Biochemist: The target is a carrier domain-containing protein from Pseudonocardiaceae: MDVTLDQVRTLLVASFGVGAEEVGAEVTLAELDVDSLALVEFALMAEKEFGVAIDEEEISKDFTMADVVTLIERKKALV

The starting antibody Fv is: VH: EVQLVESGGGLVQPGGSLRLSCAASEFTLSDYEMSWVRQAPGKGLEWVSVILTGHLTFYADSVKGRFTISRDSSKNTLYLQMNSLRAEDTAVYYCARAPKEVVMAYWGQGTLVTVSS VL: DIQMTQPPSPLFASVGDRVTITCRASQSINNYLAWYQQKPGKAPKLLIYKASTLQSGVPSRFSGSGSETEFTLTISSLQPDDFATYYCQQIRTLRSTFGQGTKVEIK

This is the structural model for those sequences.
């Protein structure tokens, strides 16, 4: 697991008040009670934190944390 | 050398189903982002679907809900399951591999799908 | 989705001409643009990525420029092998999109 997963976990803990132990690689955003509005907010915060652009249609609450890391790493590889 | 070989195209009636295959050689398919791109006769290229290394999939609006991209690591093969086919799905279908920098540098030669009654 | 617009086909040119093909994005795609060449009955061939980086094995007469919403593929001196259709593709988003293509035909 690289640094990007730890950064995503930190963002979720700080932003939505979830426990760090609740954020496992196979836990979905929906299981963390991230709804459609919070998903938009998360995408914007991820953009600020990671310098990537995530369109609303590129992420869904069915994504696991591993999926979120994959998406962000893929977006960073464009650079 | 990297090779991609599509198969499974053919003539099918509207409402029918077809599964396309893309056999990969000289690389592990699951390590790369893989795409399907189609081209209707005499028309331009249209992106259809992509599967990322982490199993995430994305689809063009024109095929979402009808097509499913997948792969079988044991056979090193990419698939496109096409259901509820329509005349506008008639095209040559290409599979393509992105290098990790996301451009489609490797393409197969394509397989023709004709949807006609 | 991001729409990519290319000029109407065909573009008529003669061997030796400097040929420019434009591509416009409906919103900023930074430099996340690729150019492809396609000849009849063949798969597309990657020419340029990141707007201006030449793919290995592509002749140096091909070059790309532009950023944000306006992009240009240039062939400095058209050769007989260059009569083909050229596509731009935005890769800023995972739901990538192609332009409709610009066919370069003999004048």
């Amino acid at each position: 697991m690289d640094v990007t997963l730890d950064q995503v976990r930190t963002l979720l803990v700080a932003s939505f008040g979830v426990g760090a132990e609740e954020v496992g690689a196979e836990v979905t955003l929906a299981e963390l009670d991230v709804d459609s509005l919070a998903l938009v907010e998360f995408a914007l915060m991820a953009e600020k934190e990671f310098g990537v652009a995530i369109d609303e249609e590129e992420i869904s609450k069915d994504f696991t944390m591993a999926d979120v890391v994959t998406l962000i790493e893929r977006k960073k590889a464009l650079v | 050398e990297v090779q991609l070989v599509e198969s499974g195209g053919g003539l099918v009636q509207p409402g029918g189903s077809l599964r396309l295959s893309c056999a990969a050689s000289e690389f592990t398919l699951s390590d790369y982002e893989m795409s399907w791109v189609r081209q209707a006769p005499g028309k331009g290229l249209e992106w259809v679907s992509v599967i990322l290394t982490g199993h995430l999939t994305f689809y063009a609006d024109s095929v979402k809900g009808r097509f499913t991209i997948s792969r079988d690591s044991s056979k090193n093969t990419l698939y496109l399951q096409m259901n509820s086919l329509r005349a506008e799905d008639t095209a040559v279908y290409y599979c393509a591999r992105a290098p990790k920098e996301v451009v489609m540098a490797y393409w197969g030669q394509g397989t023709l799908v004709t949807v006609s009654s | 989705d991001i729409q990519m617009t290319q000029p109407p086909s065909p573009l008529f040119a003669s061997v030796g001409d400097r040929v420019t093909i434009t591509c416009r994005a409906s919103q900023s795609i930074n430099n996340y643009l690729a150019w492809y060449q396609q000849k009849p009955g063949k798969a597309p061939k990657l020419l340029i990525y990141k707007a201006s980086t030449l793919q290995s094995g592509v002749p140096s007469r091909f070059s790309g420029s532009g950023s944000e919403t306006e992009f240009t593929l240039t062939i400095s001196s058209l050769q007989p092998d260059d009569f083909a259709t050229y596509y731009c593709q935005q890769i800023r988003t995972l739901r990538s999109t192609f332009g409709q293509g610009t066919k370069v035909e003999i004048k």

Structural biologist: Every structure and outcome here comes from computational prediction, with nothing measured in an assay.

Biochemist: Numbering each chain sequentially, with H: for heavy, L: for light and no prefix for the target, what does H:H55R in CDR-H2 do?

Structural biologist: It is predicted to boost binding. H:His55 has no consistent partner, whereas arginine forms a salt bridge with Asp67 and a hydrogen bond to the Asp62 backbone. Its reach and positive charge probably suit this acidic patch. L:Ile91 also gains contact with Leu78, and this variant becomes the parent.

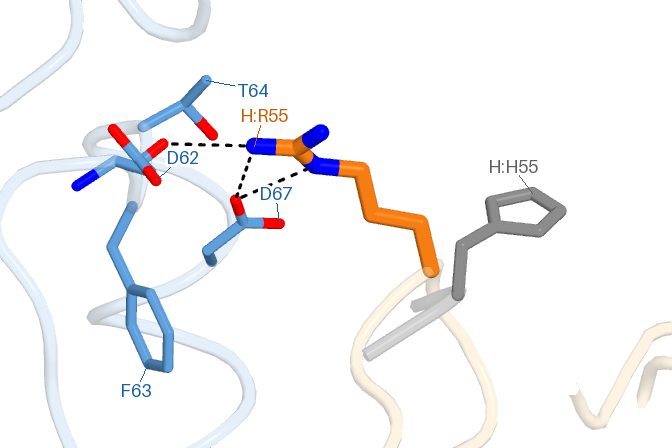
H:H55R near Asp62 and Asp67, with the old side chain gray, the new one orange and target residues blue. Throughout, dashed lines are the polar contacts of just the one model drawn; the text follows the consensus of the predictions, so the two can differ.

Biochemist: What about L:T93S in CDR-L3?

Structural biologist: It is predicted to be neutral. Threonine and serine both only graze Asp55, Glu58 and Lys75. The salt bridge from L:Arg95 to Glu57 disappears at little apparent cost. The parent stays.

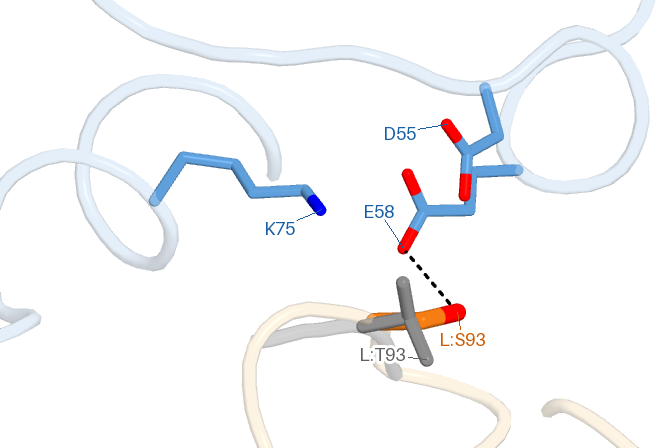
L:T93S beside Asp55, Glu58 and Lys75.

Biochemist: And H:R55H and H:L56A in CDR-H2, with L:I91T in CDR-L3?

Structural biologist: Predicted affinity falls sharply. In the parent, H:Arg55 pairs with Asp67, H:Leu56 nestles against Phe63, Asp67, Thr70 and Leu71, and L:Ile91 meets Leu78. Losing both charge and hydrophobic surface may be responsible, but the variant cannot be placed reliably, so its contacts are unknown.

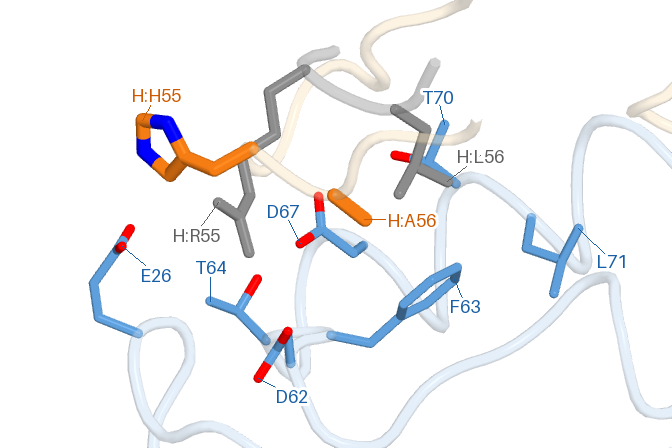
H:R55H and H:L56A with Asp62, Phe63, Asp67, Thr70 and Leu71.

Biochemist: How does H:E33L in CDR-H1 fare alongside H:L56N and, in CDR-L3, L:L94V?

Structural biologist: The combination is computed to be highly unfavorable, with no dependable binding geometry. It removes the H:Glu33 salt bridge to Arg74, makes H:Leu56 polar, and shortens L:Leu94, which lies against Glu58 and Arg74. Any of these could contribute.

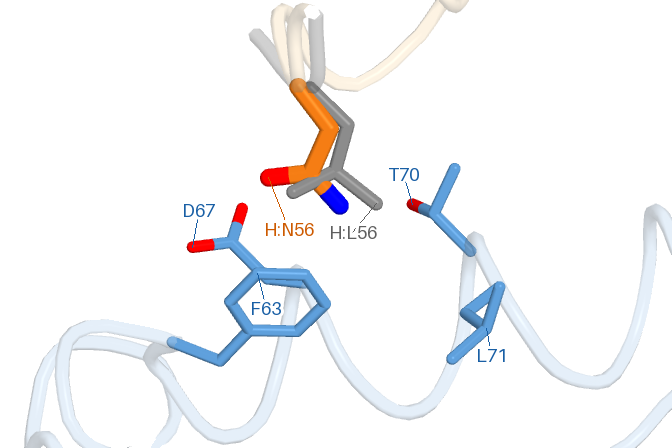
H:L56N, overlaid on the parent's pose, with Phe63, Asp67, Thr70 and Leu71.

Biochemist: What of H:R55K and H:L56Q, plus H:E101G in CDR-H3?

Structural biologist: The modelled interaction gets much weaker, and the new contacts are uncertain. Lysine keeps the charge that complements Asp67, and H:Glu101 only skims Leu78 in the parent. That makes a polar glutamine facing Phe63 and Leu71 a plausible suspect, though its effect is not isolated.

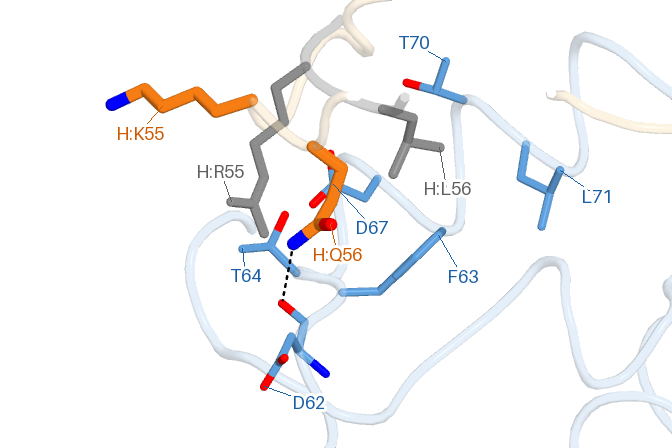
H:L56Q and H:R55K with Asp62, Phe63, Asp67 and Leu71.

Biochemist: What happens with H:F58G alone, in CDR-H2?

Structural biologist: It is predicted to diminish binding greatly. The H:Phe58 ring rests against the target's Glu58. Glycine removes that surface and may loosen the backbone, and no convincing arrangement of the complex emerges.

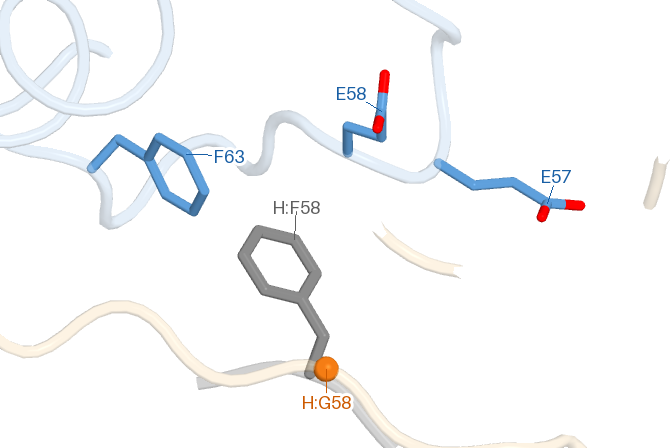
H:F58G near the target's Glu57, Glu58 and Phe63.

Biochemist: And H:L56F by itself?

Structural biologist: It is predicted to be strongly deleterious. Leucine fits against Phe63, Asp67, Thr70 and Leu71, while phenylalanine leaves the antibody without a trustworthy placement. Hydrophobicity alone seems insufficient, perhaps because a rigid ring is too bulky here.

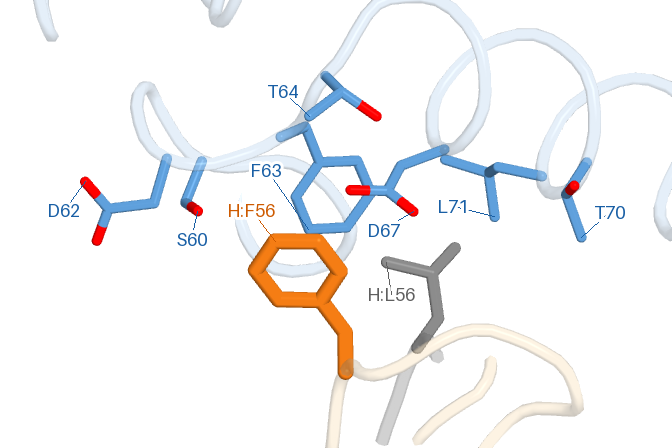
H:L56F among Phe63, Asp67, Thr70 and Leu71.

Biochemist: What does L:Y32F do in CDR-L1?

Structural biologist: Predicted affinity is essentially unchanged. Either ring leans on Leu78, suggesting that the hydroxyl adds little. The parent keeps its tyrosine.

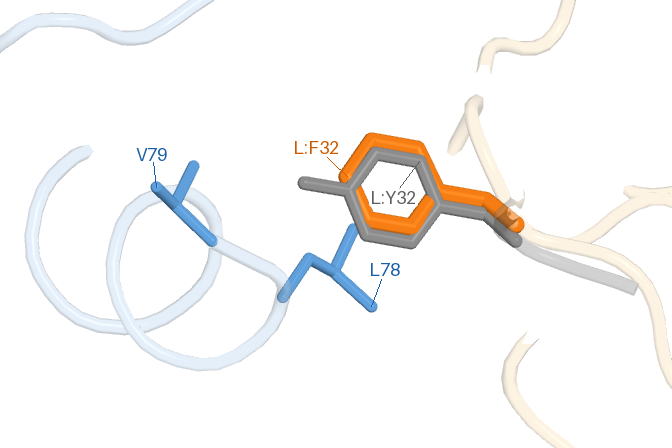
L:Y32F beside Leu78 and Val79.

Biochemist: How about L:R92W in CDR-L3?

Structural biologist: It is computed to be unfavorable. In the parent, L:Arg92 only brushes Ala53, Asp55, Lys75 and Leu78. Tryptophan settles against Ala53 and makes a backbone hydrogen bond to Lys75. However, H:Leu52 loses contact with Arg74, H:Leu56 with Thr70, and L:Ile91 with Leu78, which may outweigh the local gain.

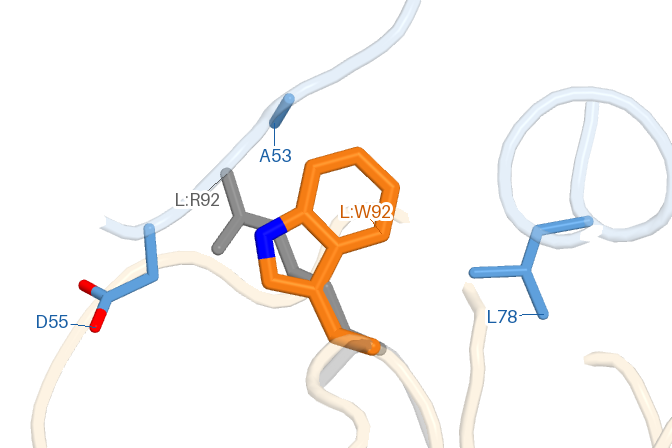
L:R92W with Ala53, Asp55 and Leu78.

Biochemist: And H:R55Y, H:L56V and L:I91V together?

Structural biologist: The modelled interaction gets weaker. Tyrosine keeps none of arginine's bonds to Asp62 and Asp67. H:Val56 still meets Phe63, Asp67 and Thr70 but misses Leu71, and L:Val91 hardly reaches Leu78. Each mutation gives something up, so none can be singled out.

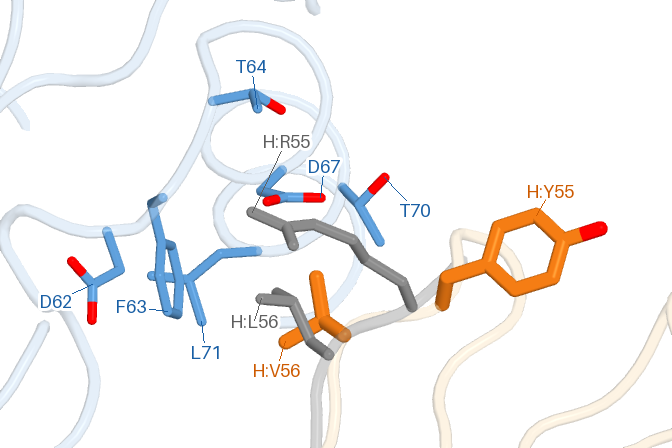
H:L56V and H:R55Y with Asp62, Phe63, Asp67 and Leu71.

Biochemist: What comes of H:T53K in CDR-H2 with L:I91Q and L:R92K?

Structural biologist: Predicted affinity falls. Both lysines stay peripheral like the residues they replace, H:Lys53 near Thr70 and L:Lys92 near Lys75 and Leu78. L:Gln91 retains only a trace of isoleucine's contact with Leu78, so lost hydrophobic packing is one possible cause.

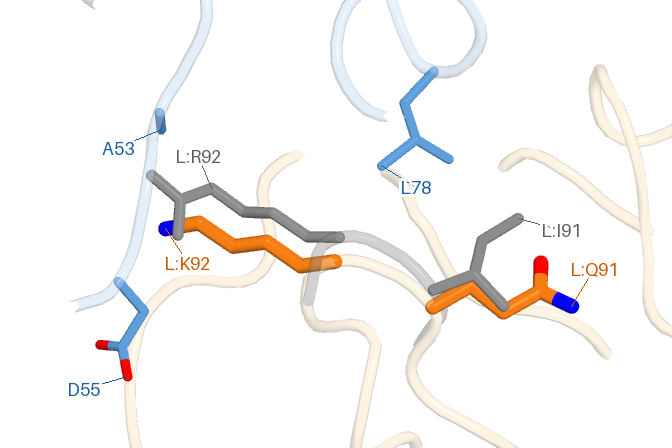
L:R92K and L:I91Q with Ala53, Asp55 and Leu78.

Biochemist: What about the single mutation H:R55P?

Structural biologist: It is predicted to diminish binding. Proline only grazes Asp67, forming neither the salt bridge nor the hydrogen bond to Asp62, which supports a role for those arginine bonds. Elsewhere, H:Phe58 picks up Phe63 while L:Ile91 lets go of Leu78.

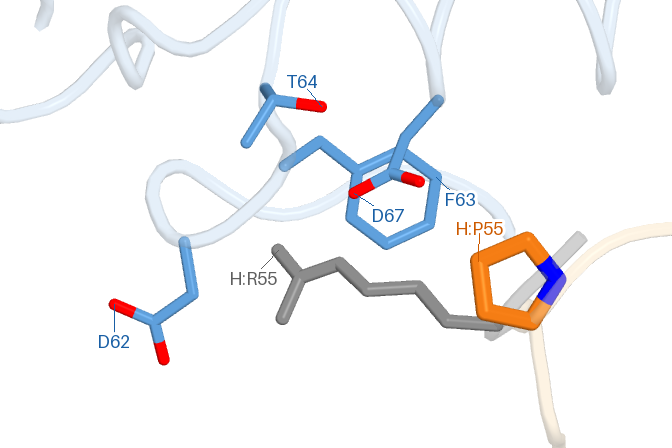
H:R55P near Asp62, Phe63, Thr64 and Asp67.

Biochemist: How do H:F58Y, H:P99N in CDR-H3 and L:T93S fare together?

Structural biologist: They are predicted to be beneficial, and this variant becomes the parent. H:Tyr58 keeps the ring contact with the target's Glu58 and adds a hydrogen bond to its backbone. L:Ser93 now hydrogen-bonds to Glu58 too, while neither H:Pro99 nor H:Asn99 engages the target steadily. H:Val102 gains Ala77, and L:Arg95 loses its salt bridge to Glu57. Since L:T93S alone is computed to be neutral, tyrosine is a tempting explanation, but the mutations may act jointly.

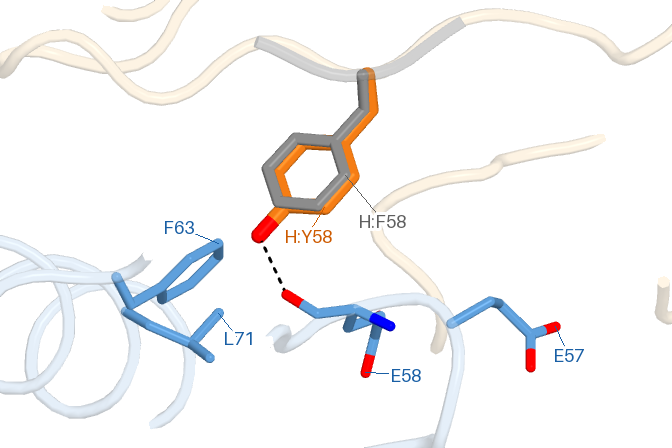
H:F58Y with the target's Glu57, Glu58, Phe63 and Leu71.

Biochemist: From that parent, what about H:L52I in CDR-H2, L:Y32W and L:S93G?

Structural biologist: The set is predicted to be deleterious. H:Ile52 preserves leucine's contacts with Thr70 and Arg74, and L:Trp32 stays against Leu78, adding a hydrogen bond to its backbone. The L:Arg95 salt bridge also returns. But glycine loses serine's bond to Glu58, H:Val102 loses Ala77, and L:Ile91 loses Leu78, which together may matter more.

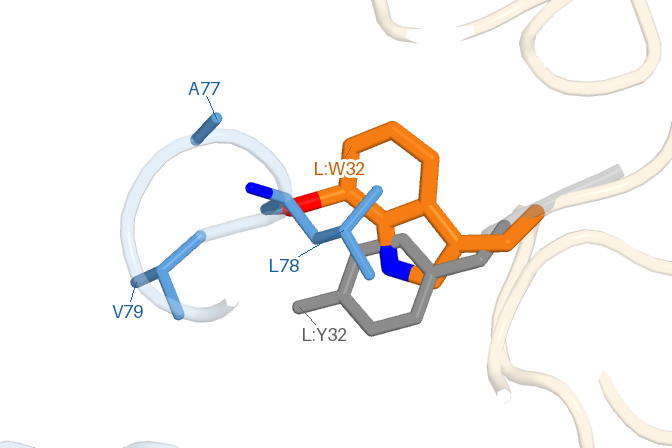
L:Y32W beside Ala77, Leu78 and Val79.

Biochemist: And H:E33T with L:K50S in CDR-L2 and L:R95N in CDR-L3?

Structural biologist: Predicted affinity falls steeply. In the parent, H:Glu33 pairs with Arg74, L:Lys50 hydrogen-bonds to the Val79 backbone, and L:Arg95 lies against Glu57. None of their shorter, uncharged replacements holds a stable contact, and H:Leu56 slips off Thr70. The lost Arg74 salt bridge probably contributes, though its share is unknown.

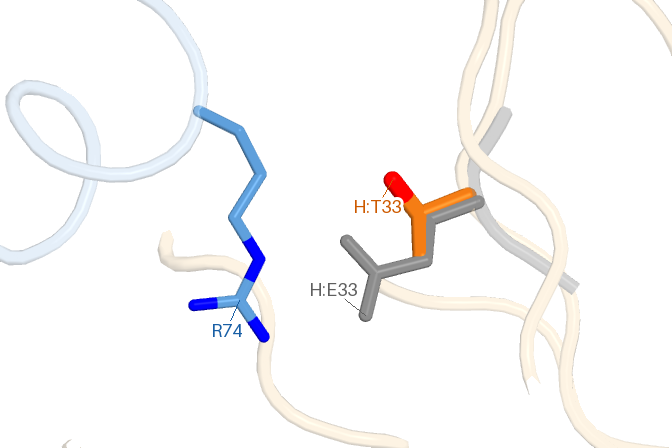
H:E33T with Arg74.

Biochemist: Which design comes out best overall?

Structural biologist: The one carrying H:H55R, H:F58Y, H:P99N and L:T93S. Its predicted binding is far stronger than the starting antibody's, with moderate confidence in the modelled interface. Its sequence is: VH: EVQLVESGGGLVQPGGSLRLSCAASEFTLSDYEMSWVRQAPGKGLEWVSVILTGRLTYYADSVKGRFTISRDSSKNTLYLQMNSLRAEDTAVYYCARANKEVVMAYWGQGTLVTVSS VL: DIQMTQPPSPLFASVGDRVTITCRASQSINNYLAWYQQKPGKAPKLLIYKASTLQSGVPSRFSGSGSETEFTLTISSLQPDDFATYYCQQIRSLRSTFGQGTKVEIK

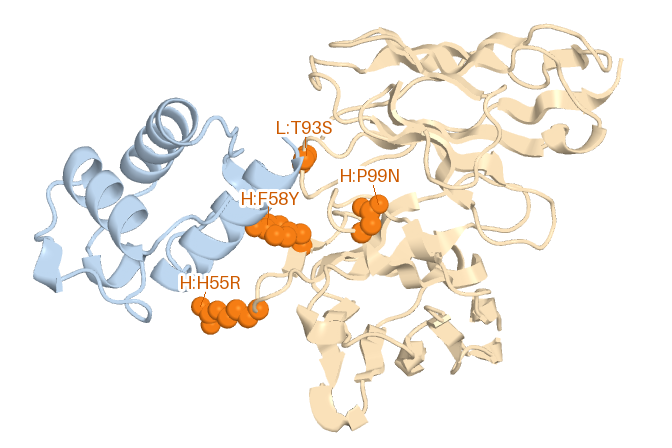
The final complex, with the target pale blue, the binder pale orange and side chains that differ from the start as orange spheres.

Biochemist: So what does this target want from a binder?

Structural biologist: The predictions favor closely fitted hydrophobic side chains flanked by complementary charges. The clearest preferences lie in CDR-H2: a long, positive H:Arg55 for Asp67 and the Asp62 backbone, an aliphatic H:Leu56 for Phe63 and Leu71, and an aromatic ring such as H:Tyr58 against Glu58.

With less certainty, because the evidence comes from combined mutations, they favor acidic H:Glu33 opposite Arg74, nonpolar L:Ile91 against Leu78, and L:Ser93 and L:Leu94 at Glu58. H:Leu52 and H:Val102 add nonpolar contact around Arg74, while L:Tyr32 can be phenylalanine.

They disfavor removing the H:Arg55 charge, replacing the H:Tyr58 ring with glycine, and putting bulky aromatics in place of H:Leu56 or L:Arg92. Smaller or polar substitutes for H:Leu56 also look risky, as does gaining a local hydrogen bond at the expense of packing elsewhere.